# Antibody substitutions at a basic patch of phospholipase D

The target was a bacterial phospholipase D, possibly a single domain of the protein. Its binding site spanned helices, strands and loops, and was rich in lysine and arginine.

Target sequence: MKFCLSALIVCFWLFYPGAIQAYDIGLHDTPVSVYFSPRGGAQQAIVDAIGQAKKTLYVQAYSFTSAPIAKALVDASRRGVKVEALLDKSQRKATYTGATFLKNEGIPVWIDDKHAIAHNKVMIIDGVIVVTGSFNFTKAAEEKNAENLLIIRDPGLAKLYMDNWDRHREHSEEY

The binder was an antibody Fv with a heavy chain (HC) and a light chain (LC), each numbered sequentially rather than by an antibody scheme.

Starting sequences: VH: EVQLQESGPSLVKPSQTLSLTCSVTGDSITKKQWSWIRKFPGNKLEYMGYIYSGGDTDYHPSLKSRISITRDTSKNQYYLQLNSVTTEDTATYYCASLTGDVWGAGTTVTVSS VL: DIVLTQSPATLSVTPGDSVSLSCRASQSVRRLLHWYQQKSHESPRLLIKYASERVSGIPSRFSGSGSGTDFTLSINSVETEDFGMYFCQQFYGLIDTFGGGTKLEIK

Folding the sequences together gives this model.
Amino acid sequence: MKFCLSALIVCFWLFYPGAIQAYDIGLHDTPVSVYFSPRGGAQQAIVDAIGQAKKTLYVQAYSFTSAPIAKALVDASRRGVKVEALLDKSQRKATYTGATFLKNEGIPVWIDDKHAIAHNKVMIIDGVIVVTGSFNFTKAAEEKNAENLLIIRDPGLAKLYMDNWDRHREHSEEY
Amino acid sequence: EVQLQESGPSLVKPSQTLSLTCSVTGDSITKKQWSWIRKFPGNKLEYMGYIYSGGDTDYHPSLKSRISITRDTSKNQYYLQLNSVTTEDTATYYCASLTGDVWGAGTTVTVSS
Amino acid sequence: DIVLTQSPATLSVTPGDSVSLSCRASQSVRRLLHWYQQKSHESPRLLIKYASERVSGIPSRFSGSGSGTDFTLSINSVETEDFGMYFCQQFYGLIDTFGGGTKLEIK
């Protein structure tokens, strides 16, 4: 990245808030699982994916109140998986959140308060699995709301999501 | 509180199978993830493979054709089996937690006629 | 395989000196790099995890820094018990790898 030529070129893009362009990738024979709420099994699928995590698990979420998902993350941390969570500022004040539970169990939690809403619903597992969709990590997302959830095994996609997670973590405050 | 102890032969002949046991105390082996590591003469360390909490394994590619890591949850032990050993397999063998915070004391295995 | 190259191979110092040990990865491992100490006739001891997180019980004179491909273990005011081998290890790839080690010895 770089410059003003210009002497002056457009040197301010050297210090980007981030490039605005697509990250085009091809998915060939890539395993994808798709779930639809209500009651399509997305919450259990997330719990199962967390249960199979081996090395690392990164969460980027807007709303995080699901007790089964929070417990699964703690269990992963206890078996030695590096678990980290990056949550929207709304989770600081919610009546019940997974944020406090995760922090009390020793899982690092960051709050991203640099946006109107940090609205992702993402997990990146073992650098190869991406969980994404509309599904907030809540009981209502499983039982009451119309949601979609994808679980995609693709290292290239996972790297893109991980780079984005890192970028937002850099400006976030530890909870 | 979690402790690991290797056991097995100190001398194995070339072409034989090296079999080691890691005995784990202080926690169930199904609640954590475990590894076998070896240190060669000359201070080189090598991860040989892992056994995960669910029982699946991953192995170093150079060893994949002759290594097996298994466990017995009722004895709280996990095992290394390395087939067709040569003198190049002479090393100190360690069991350890996958995170590296707990290690056994190590056992030195010499492969020699 | 992700290759970790440690330098120098040997570092001779007087107690009280401050030193830096280098670990360079053949590709980015983000911050998934650990540092171990191994003294003669002992098992490796985890010092620093995830590039910079000192393990509980490790003296504050040990610190780690870096990300991506370049990592440093620093020892501020070396003590006599610090002499031994130091290894870096990456936790990014499917199979973890170690660096070749740096021997810290008395001058």

All structures and binding effects here were computed, not measured, and may be mistaken.

In the starting model, the HC met target Lys54, Arg78 and Gly80. The LC met target Lys55, Thr56 and Lys82, and reached across to Tyr58, Met162 and Asp166. Each mutant was built on the running best, initially the starting design, and compared with it.

## Mutant 1: HC K32I + HC Q33H

HC Lys32 and Gln33, in CDR-H1, hydrogen-bonded to the backbone of target Arg78 and Lys54, respectively. The mutant was predicted to bind worse and was dropped.

HC Ile32 rested against target Arg79, while HC His33 contacted Lys54 and Arg79 and made a backbone-to-backbone hydrogen bond with the latter. These contacts apparently did not repay the loss of the original hydrogen bonds.

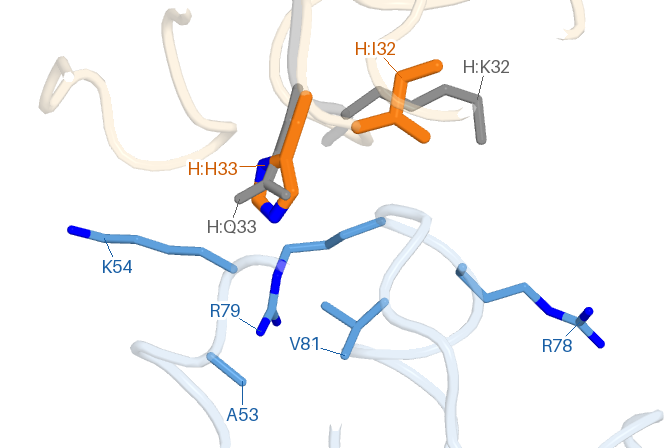
HC Q33H and K32I (old side chains gray, new ones orange) are shown with target Ala53, Lys54, Arg78 and Arg79 (blue). In every panel, a dashed line is a polar contact in that particular model; only those that persist from model to model count as bonds in the text.

## Mutant 2: HC K31N + HC Q33S + LC F91D

HC Lys31 grazed target Arg78 and Arg79, HC Gln33 bonded to the Lys54 backbone, and LC Phe91 in CDR-L3 lay against Lys55. Predicted binding was far worse, so the starting design stayed.

The complex could not be modelled reliably. Serine may have been too short to replace glutamine's hydrogen bond, but the three effects could not be separated.

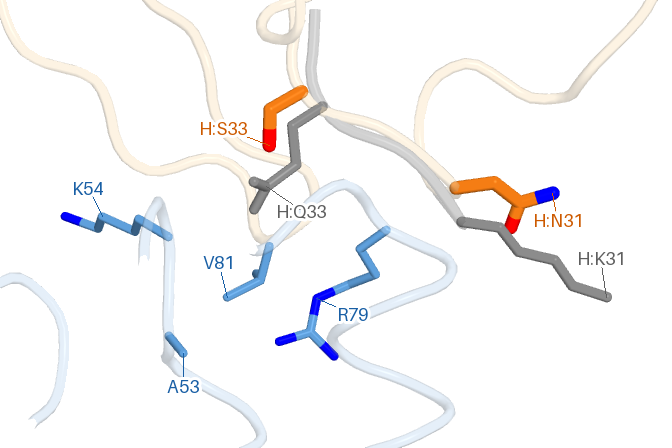
HC Q33S and K31N are shown with target Ala53, Lys54, Arg79 and Val81.

## Mutant 3: HC Q33H + LC R30H + LC I95P

LC Arg30, in CDR-L1, hydrogen-bonded to target Tyr58, leaned on Met162 and formed a salt bridge with Asp166. HC Gln33 held the Lys54 backbone, and LC Ile95 only brushed Lys55. This combination was predicted to bind far worse and was discarded.

No dependable pose emerged. Histidine, shorter than arginine and mostly neutral, probably could not sustain the salt bridge, and proline may also have distorted CDR-L3.

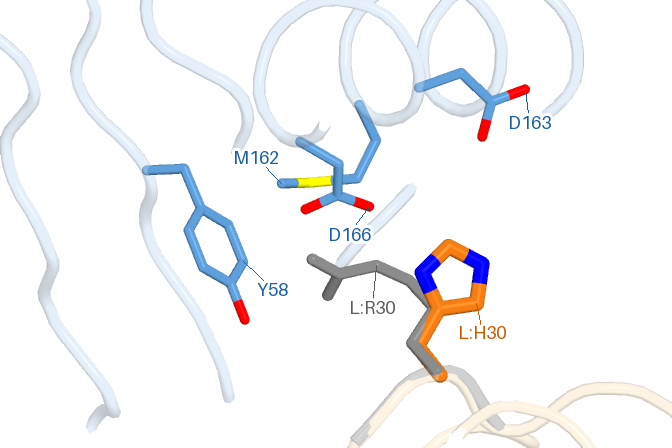
LC R30H is overlaid on the earlier pose beside target Tyr58, Met162 and Asp166.

## Mutant 4: HC K32G + LC R30A

HC Lys32 reached the backbone of target Arg78, and LC Arg30 engaged Tyr58, Met162 and Asp166. With both cut back, the Fv was predicted to bind far worse, and neither change was kept.

Its placement on the target was uncertain. Glycine and alanine have no polar side chains, so both chains likely lost an anchor at once.

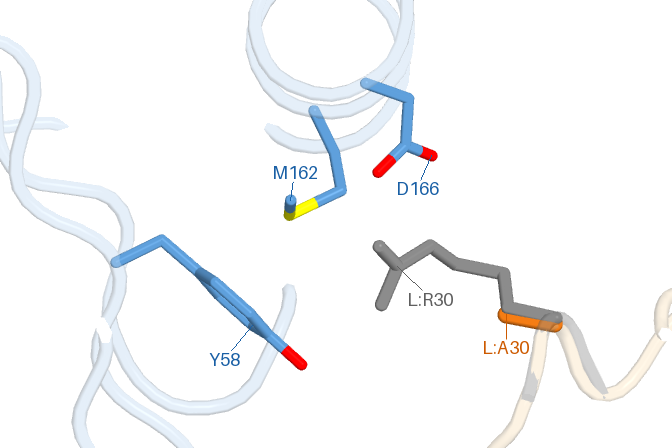
LC R30A is overlaid on the earlier pose beside target Tyr58, Met162 and Asp166.

## Mutant 5: HC G54Q + LC F91D + LC L94I

HC Gly54, in CDR-H2, had no stable target contact. LC Phe91 lay against target Lys55, and LC Leu94 made a backbone hydrogen bond to it. The mutant was predicted to bind better and became the running best, carrying all three substitutions forward.

HC Gln54 hydrogen-bonded to the backbone of target Gly51 and packed against Gln52, whereas LC Asp91 and Ile94 only skimmed Lys55. Glutamine's added reach plausibly helped, though it was not tested alone. F91D had also appeared in mutant 2, a reminder that a combination's outcome need not apply to each member.

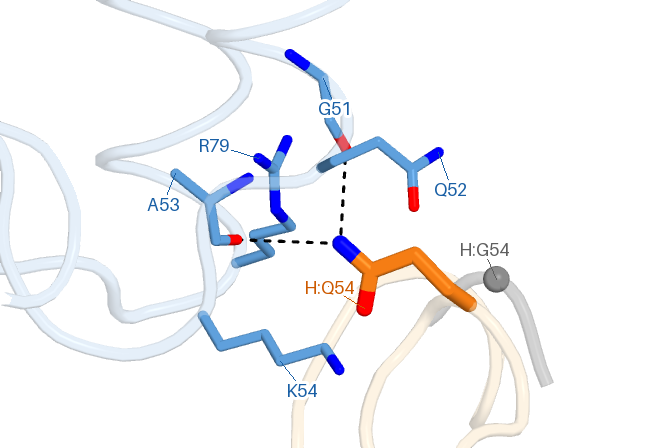
HC G54Q is shown with target Gly51, Gln52, Ala53 and Lys54.

## Mutant 6: HC K32R + HC Q33H

HC Lys32 and Gln33 still bonded to the target backbone at Arg78 and Lys54. The prediction was for far worse binding, and mutant 5 remained the running best.

There was no trustworthy structure to inspect. Since arginine preserved the positive charge, charge alone seemed insufficient at this pair of positions.

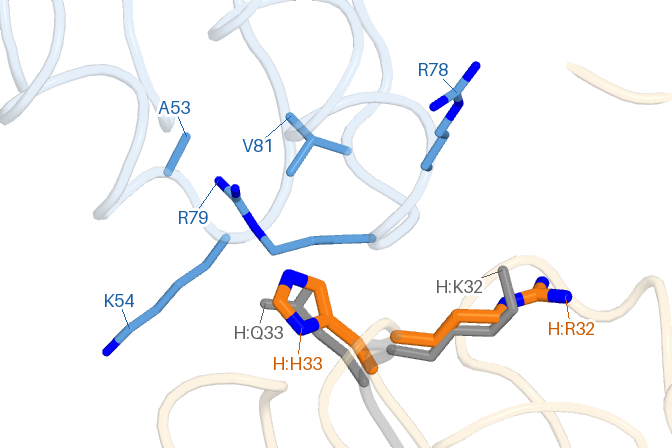
HC Q33H and K32R are shown with target Lys54, Arg78 and Arg79.

## Mutant 7: HC Q33H + HC Q54A + LC I94L

HC Gln33 bonded to the backbone of target Lys54, HC Gln54 engaged Gly51 and Gln52, and LC Ile94 lightly touched Lys55. The mutant was set aside, being predicted to bind far worse.

HC His33 bonded to the backbone of target Ala53 and lay against Lys54. HC Ala54 scarcely reached Gln52, and LC Leu94 grazed Lys55 and Val128. Losing both glutamines' hydrogen bonds was the likely cost.

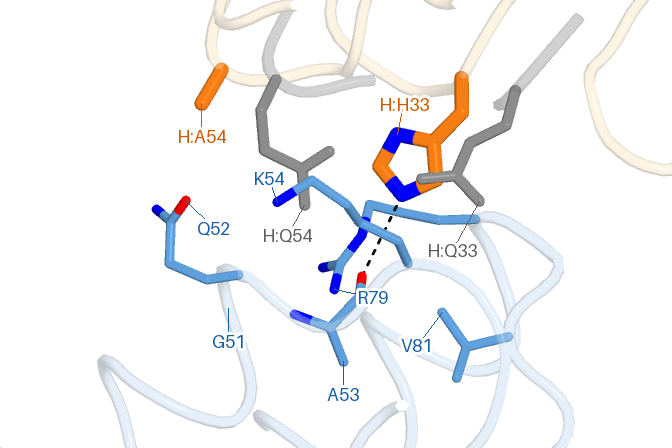
HC Q33H and Q54A are shown with target Gly51, Gln52, Ala53 and Lys54.

## Mutant 8: HC Y52H + LC R30K

HC Tyr52, in CDR-H2, packed against target Lys54, while LC Arg30 contacted Met162 and paired with Asp166. Replacing them made predicted binding far worse, so both were retained.

No pose was reliable enough to reveal contacts. Histidine offers a smaller ring and lysine lacks arginine's flat guanidinium group, so either change could have loosened the fit.

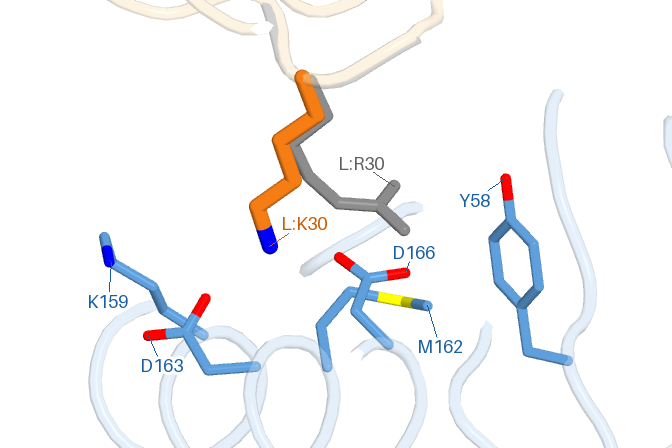
LC R30K is overlaid on the earlier pose beside target Tyr58, Met162 and Asp166.

## Mutant 9: HC Q33D + HC S53E + LC R31E

HC Gln33 held the backbone of target Lys54, HC Ser53 brushed Arg79, and LC Arg31 sat near the similarly charged Arg169. This more acidic Fv was predicted to bind far worse and was not kept.

Its binding mode was unresolved. Acids might seem suited to a basic site, but a charged aspartate side chain cannot donate a hydrogen bond as glutamine can. Local fit may have outweighed overall charge.

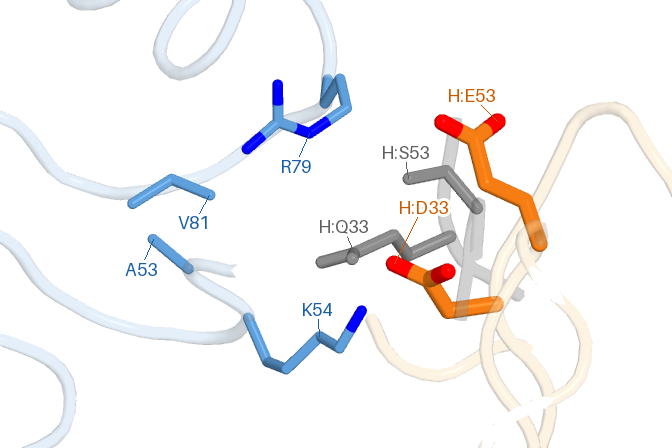
HC Q33D and S53E are shown with target Ala53, Lys54 and Arg79.

## Mutant 10: HC K31E + HC Y52I

HC Lys31 made glancing contact with target Arg78 and Arg79, and HC Tyr52 lay against Lys54. Far worse binding was predicted, leaving mutant 5 in place.

Modelling gave no convincing complex. Branched isoleucine may have been a poor substitute for a flat ring beside the target lysine, although the charge reversal could also have contributed.

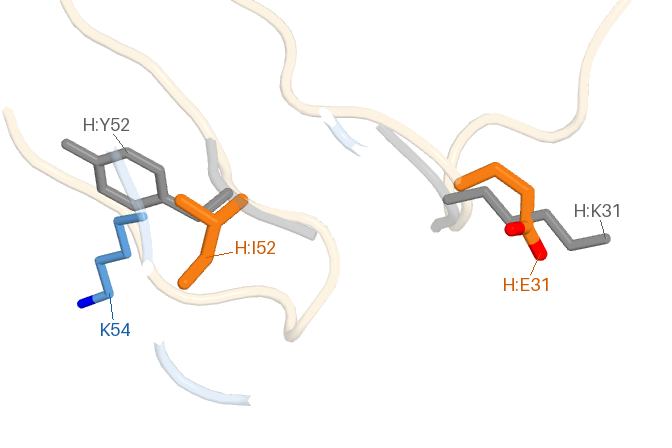
HC Y52I and K31E are overlaid on the earlier pose beside target Lys54.

## Mutant 11: HC D56Y + LC L32I

In the running best, HC Asp56 of CDR-H2 formed a salt bridge with target Lys54, and LC Leu32 lightly touched Thr56 and Tyr58. The mutant was predicted to bind far worse and was discarded.

Its contacts could not be established. Neutral tyrosine cannot form that salt bridge, which offered the simplest explanation.

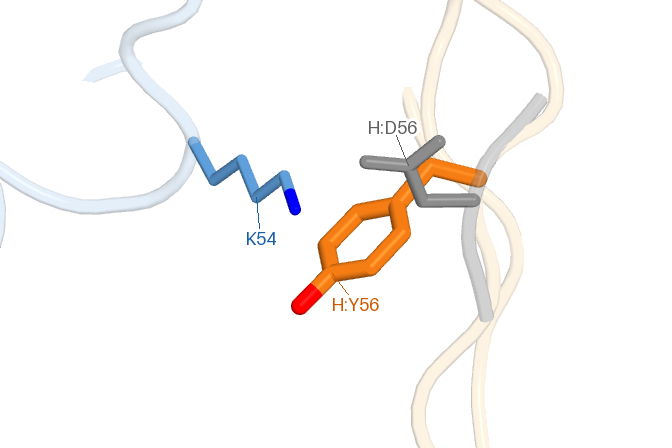
HC D56Y is overlaid on the earlier pose beside target Lys54.

## Mutant 12: HC T99A + LC Y50W

HC Thr99 in CDR-H3 rested on target Gly80, and LC Tyr50 in CDR-L2 on Lys82. Here too predicted binding was far worse, and the running best was unchanged.

HC Ala99 hardly reached Gly80, while LC Trp50 still covered Lys82. Elsewhere, LC Arg30 gained packing against target Asp166, and HC Gln54 lost its packing against Gln52. Shrinking one side chain while enlarging another may have shifted the Fv unfavorably.

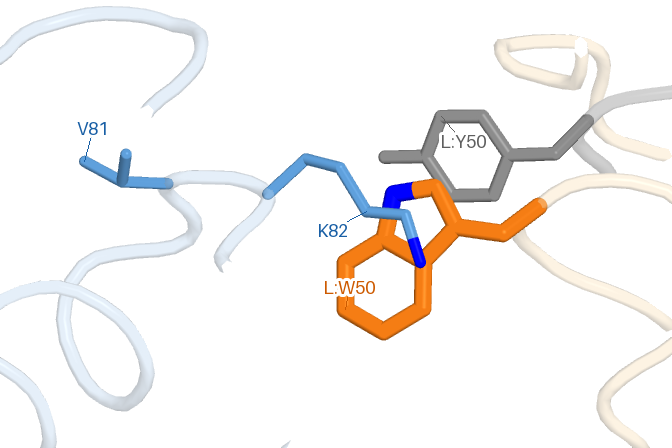
LC Y50W is shown with target Val81 and Lys82.

## Mutant 13: LC R31K + LC D96S

LC Arg31 placed a positive charge near target Arg169, and LC Asp96 in CDR-L3 formed a salt bridge with Lys55. Predicted to bind better, this mutant became the running best with both substitutions.

LC Lys31 made no persistent contact, and LC Ser96 only grazed target Lys55. LC Asp91 now packed against Lys55 and took over the salt bridge. The pair probably eased repulsion while leaving that lysine an acidic partner.

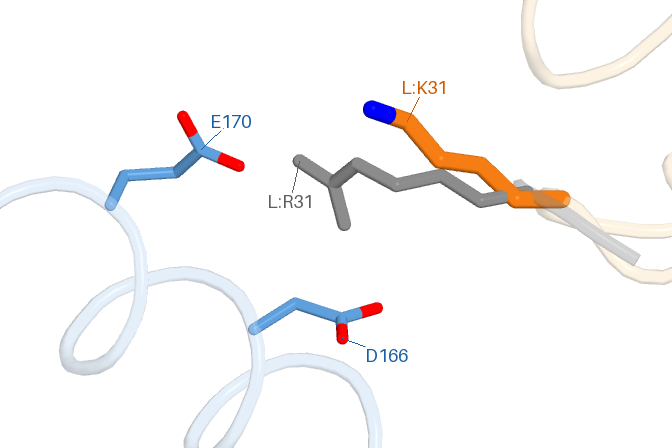
LC R31K is shown with target Asp166 and Glu170.

## Mutant 14: HC L98F + LC K31R

Neither HC Leu98 in CDR-H3 nor LC Lys31 touched the target consistently. The mutant was predicted to bind about as well as mutant 13, which remained the running best.

HC Phe98 packed against target Lys55, LC Arg31 again approached Arg169, and HC Gln54 gained a hydrogen bond to the Ala53 backbone. LC Asp91 traded its packing and salt bridge with Lys55 for a backbone hydrogen bond. Gains and losses seemingly cancelled.

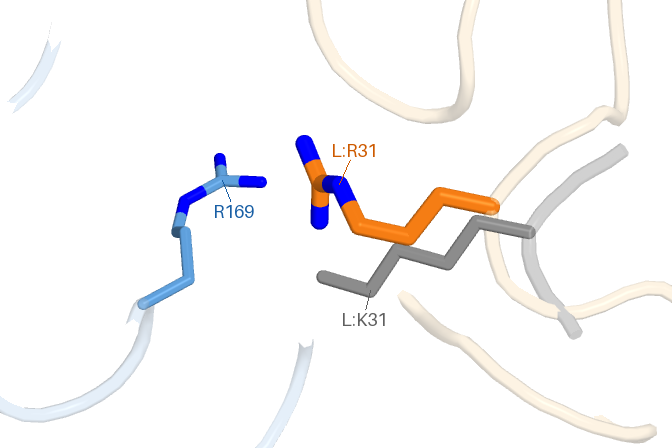
LC K31R is shown with target Arg169.

## The overall best design

Mutant 13 was the overall best, carrying HC G54Q and LC R31K + F91D + L94I + D96S. It was predicted to bind better than the starting design, and its interface was modelled with moderate confidence.

Final sequences: VH: EVQLQESGPSLVKPSQTLSLTCSVTGDSITKKQWSWIRKFPGNKLEYMGYIYSQGDTDYHPSLKSRISITRDTSKNQYYLQLNSVTTEDTATYYCASLTGDVWGAGTTVTVSS VL: DIVLTQSPATLSVTPGDSVSLSCRASQSVRKLLHWYQQKSHESPRLLIKYASERVSGIPSRFSGSGSGTDFTLSINSVETEDFGMYFCQQDYGIISTFGGGTKLEIK

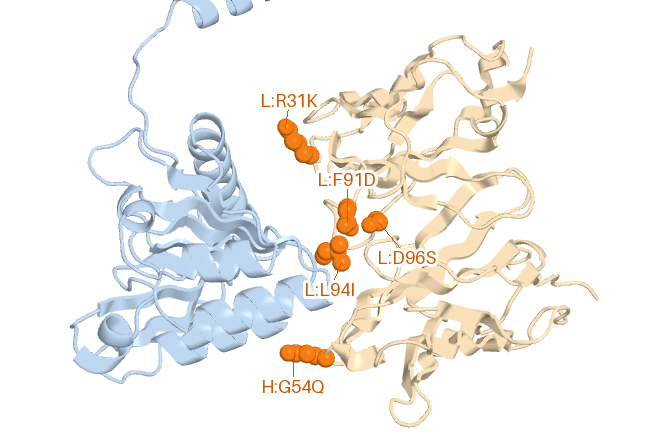
The final complex is shown with the target pale blue, the binder pale orange and side chains that differ from the start as orange spheres.

## What this target wanted from a binder

The predictions favored long polar side chains that reached the target backbone: HC Lys32 for Arg78, HC Gln33 for Lys54, and HC Gln54 for Gly51. They also favored arginine at LC position 30, spanning target Tyr58, Met162 and Asp166.

The target's lysines were best served by packing combined with an acid. Lys54 had HC Tyr52 and Asp56, and Lys82 had LC Tyr50 and Glu53. Lys55 had LC Asp91, supported by backbone hydrogen bonds from LC Gly93 and Ile94. HC Thr99 and LC Leu32 added packing against target Gly80 and Thr56.

Because substitutions always came in groups, preferences at single positions remained inferences. Within that limit, the predictions argued against replacing HC Lys32, HC Gln33, HC Tyr52 or LC Arg30, even conservatively, against placing arginine near target Arg169, and against adding acids at the expense of an existing hydrogen bond.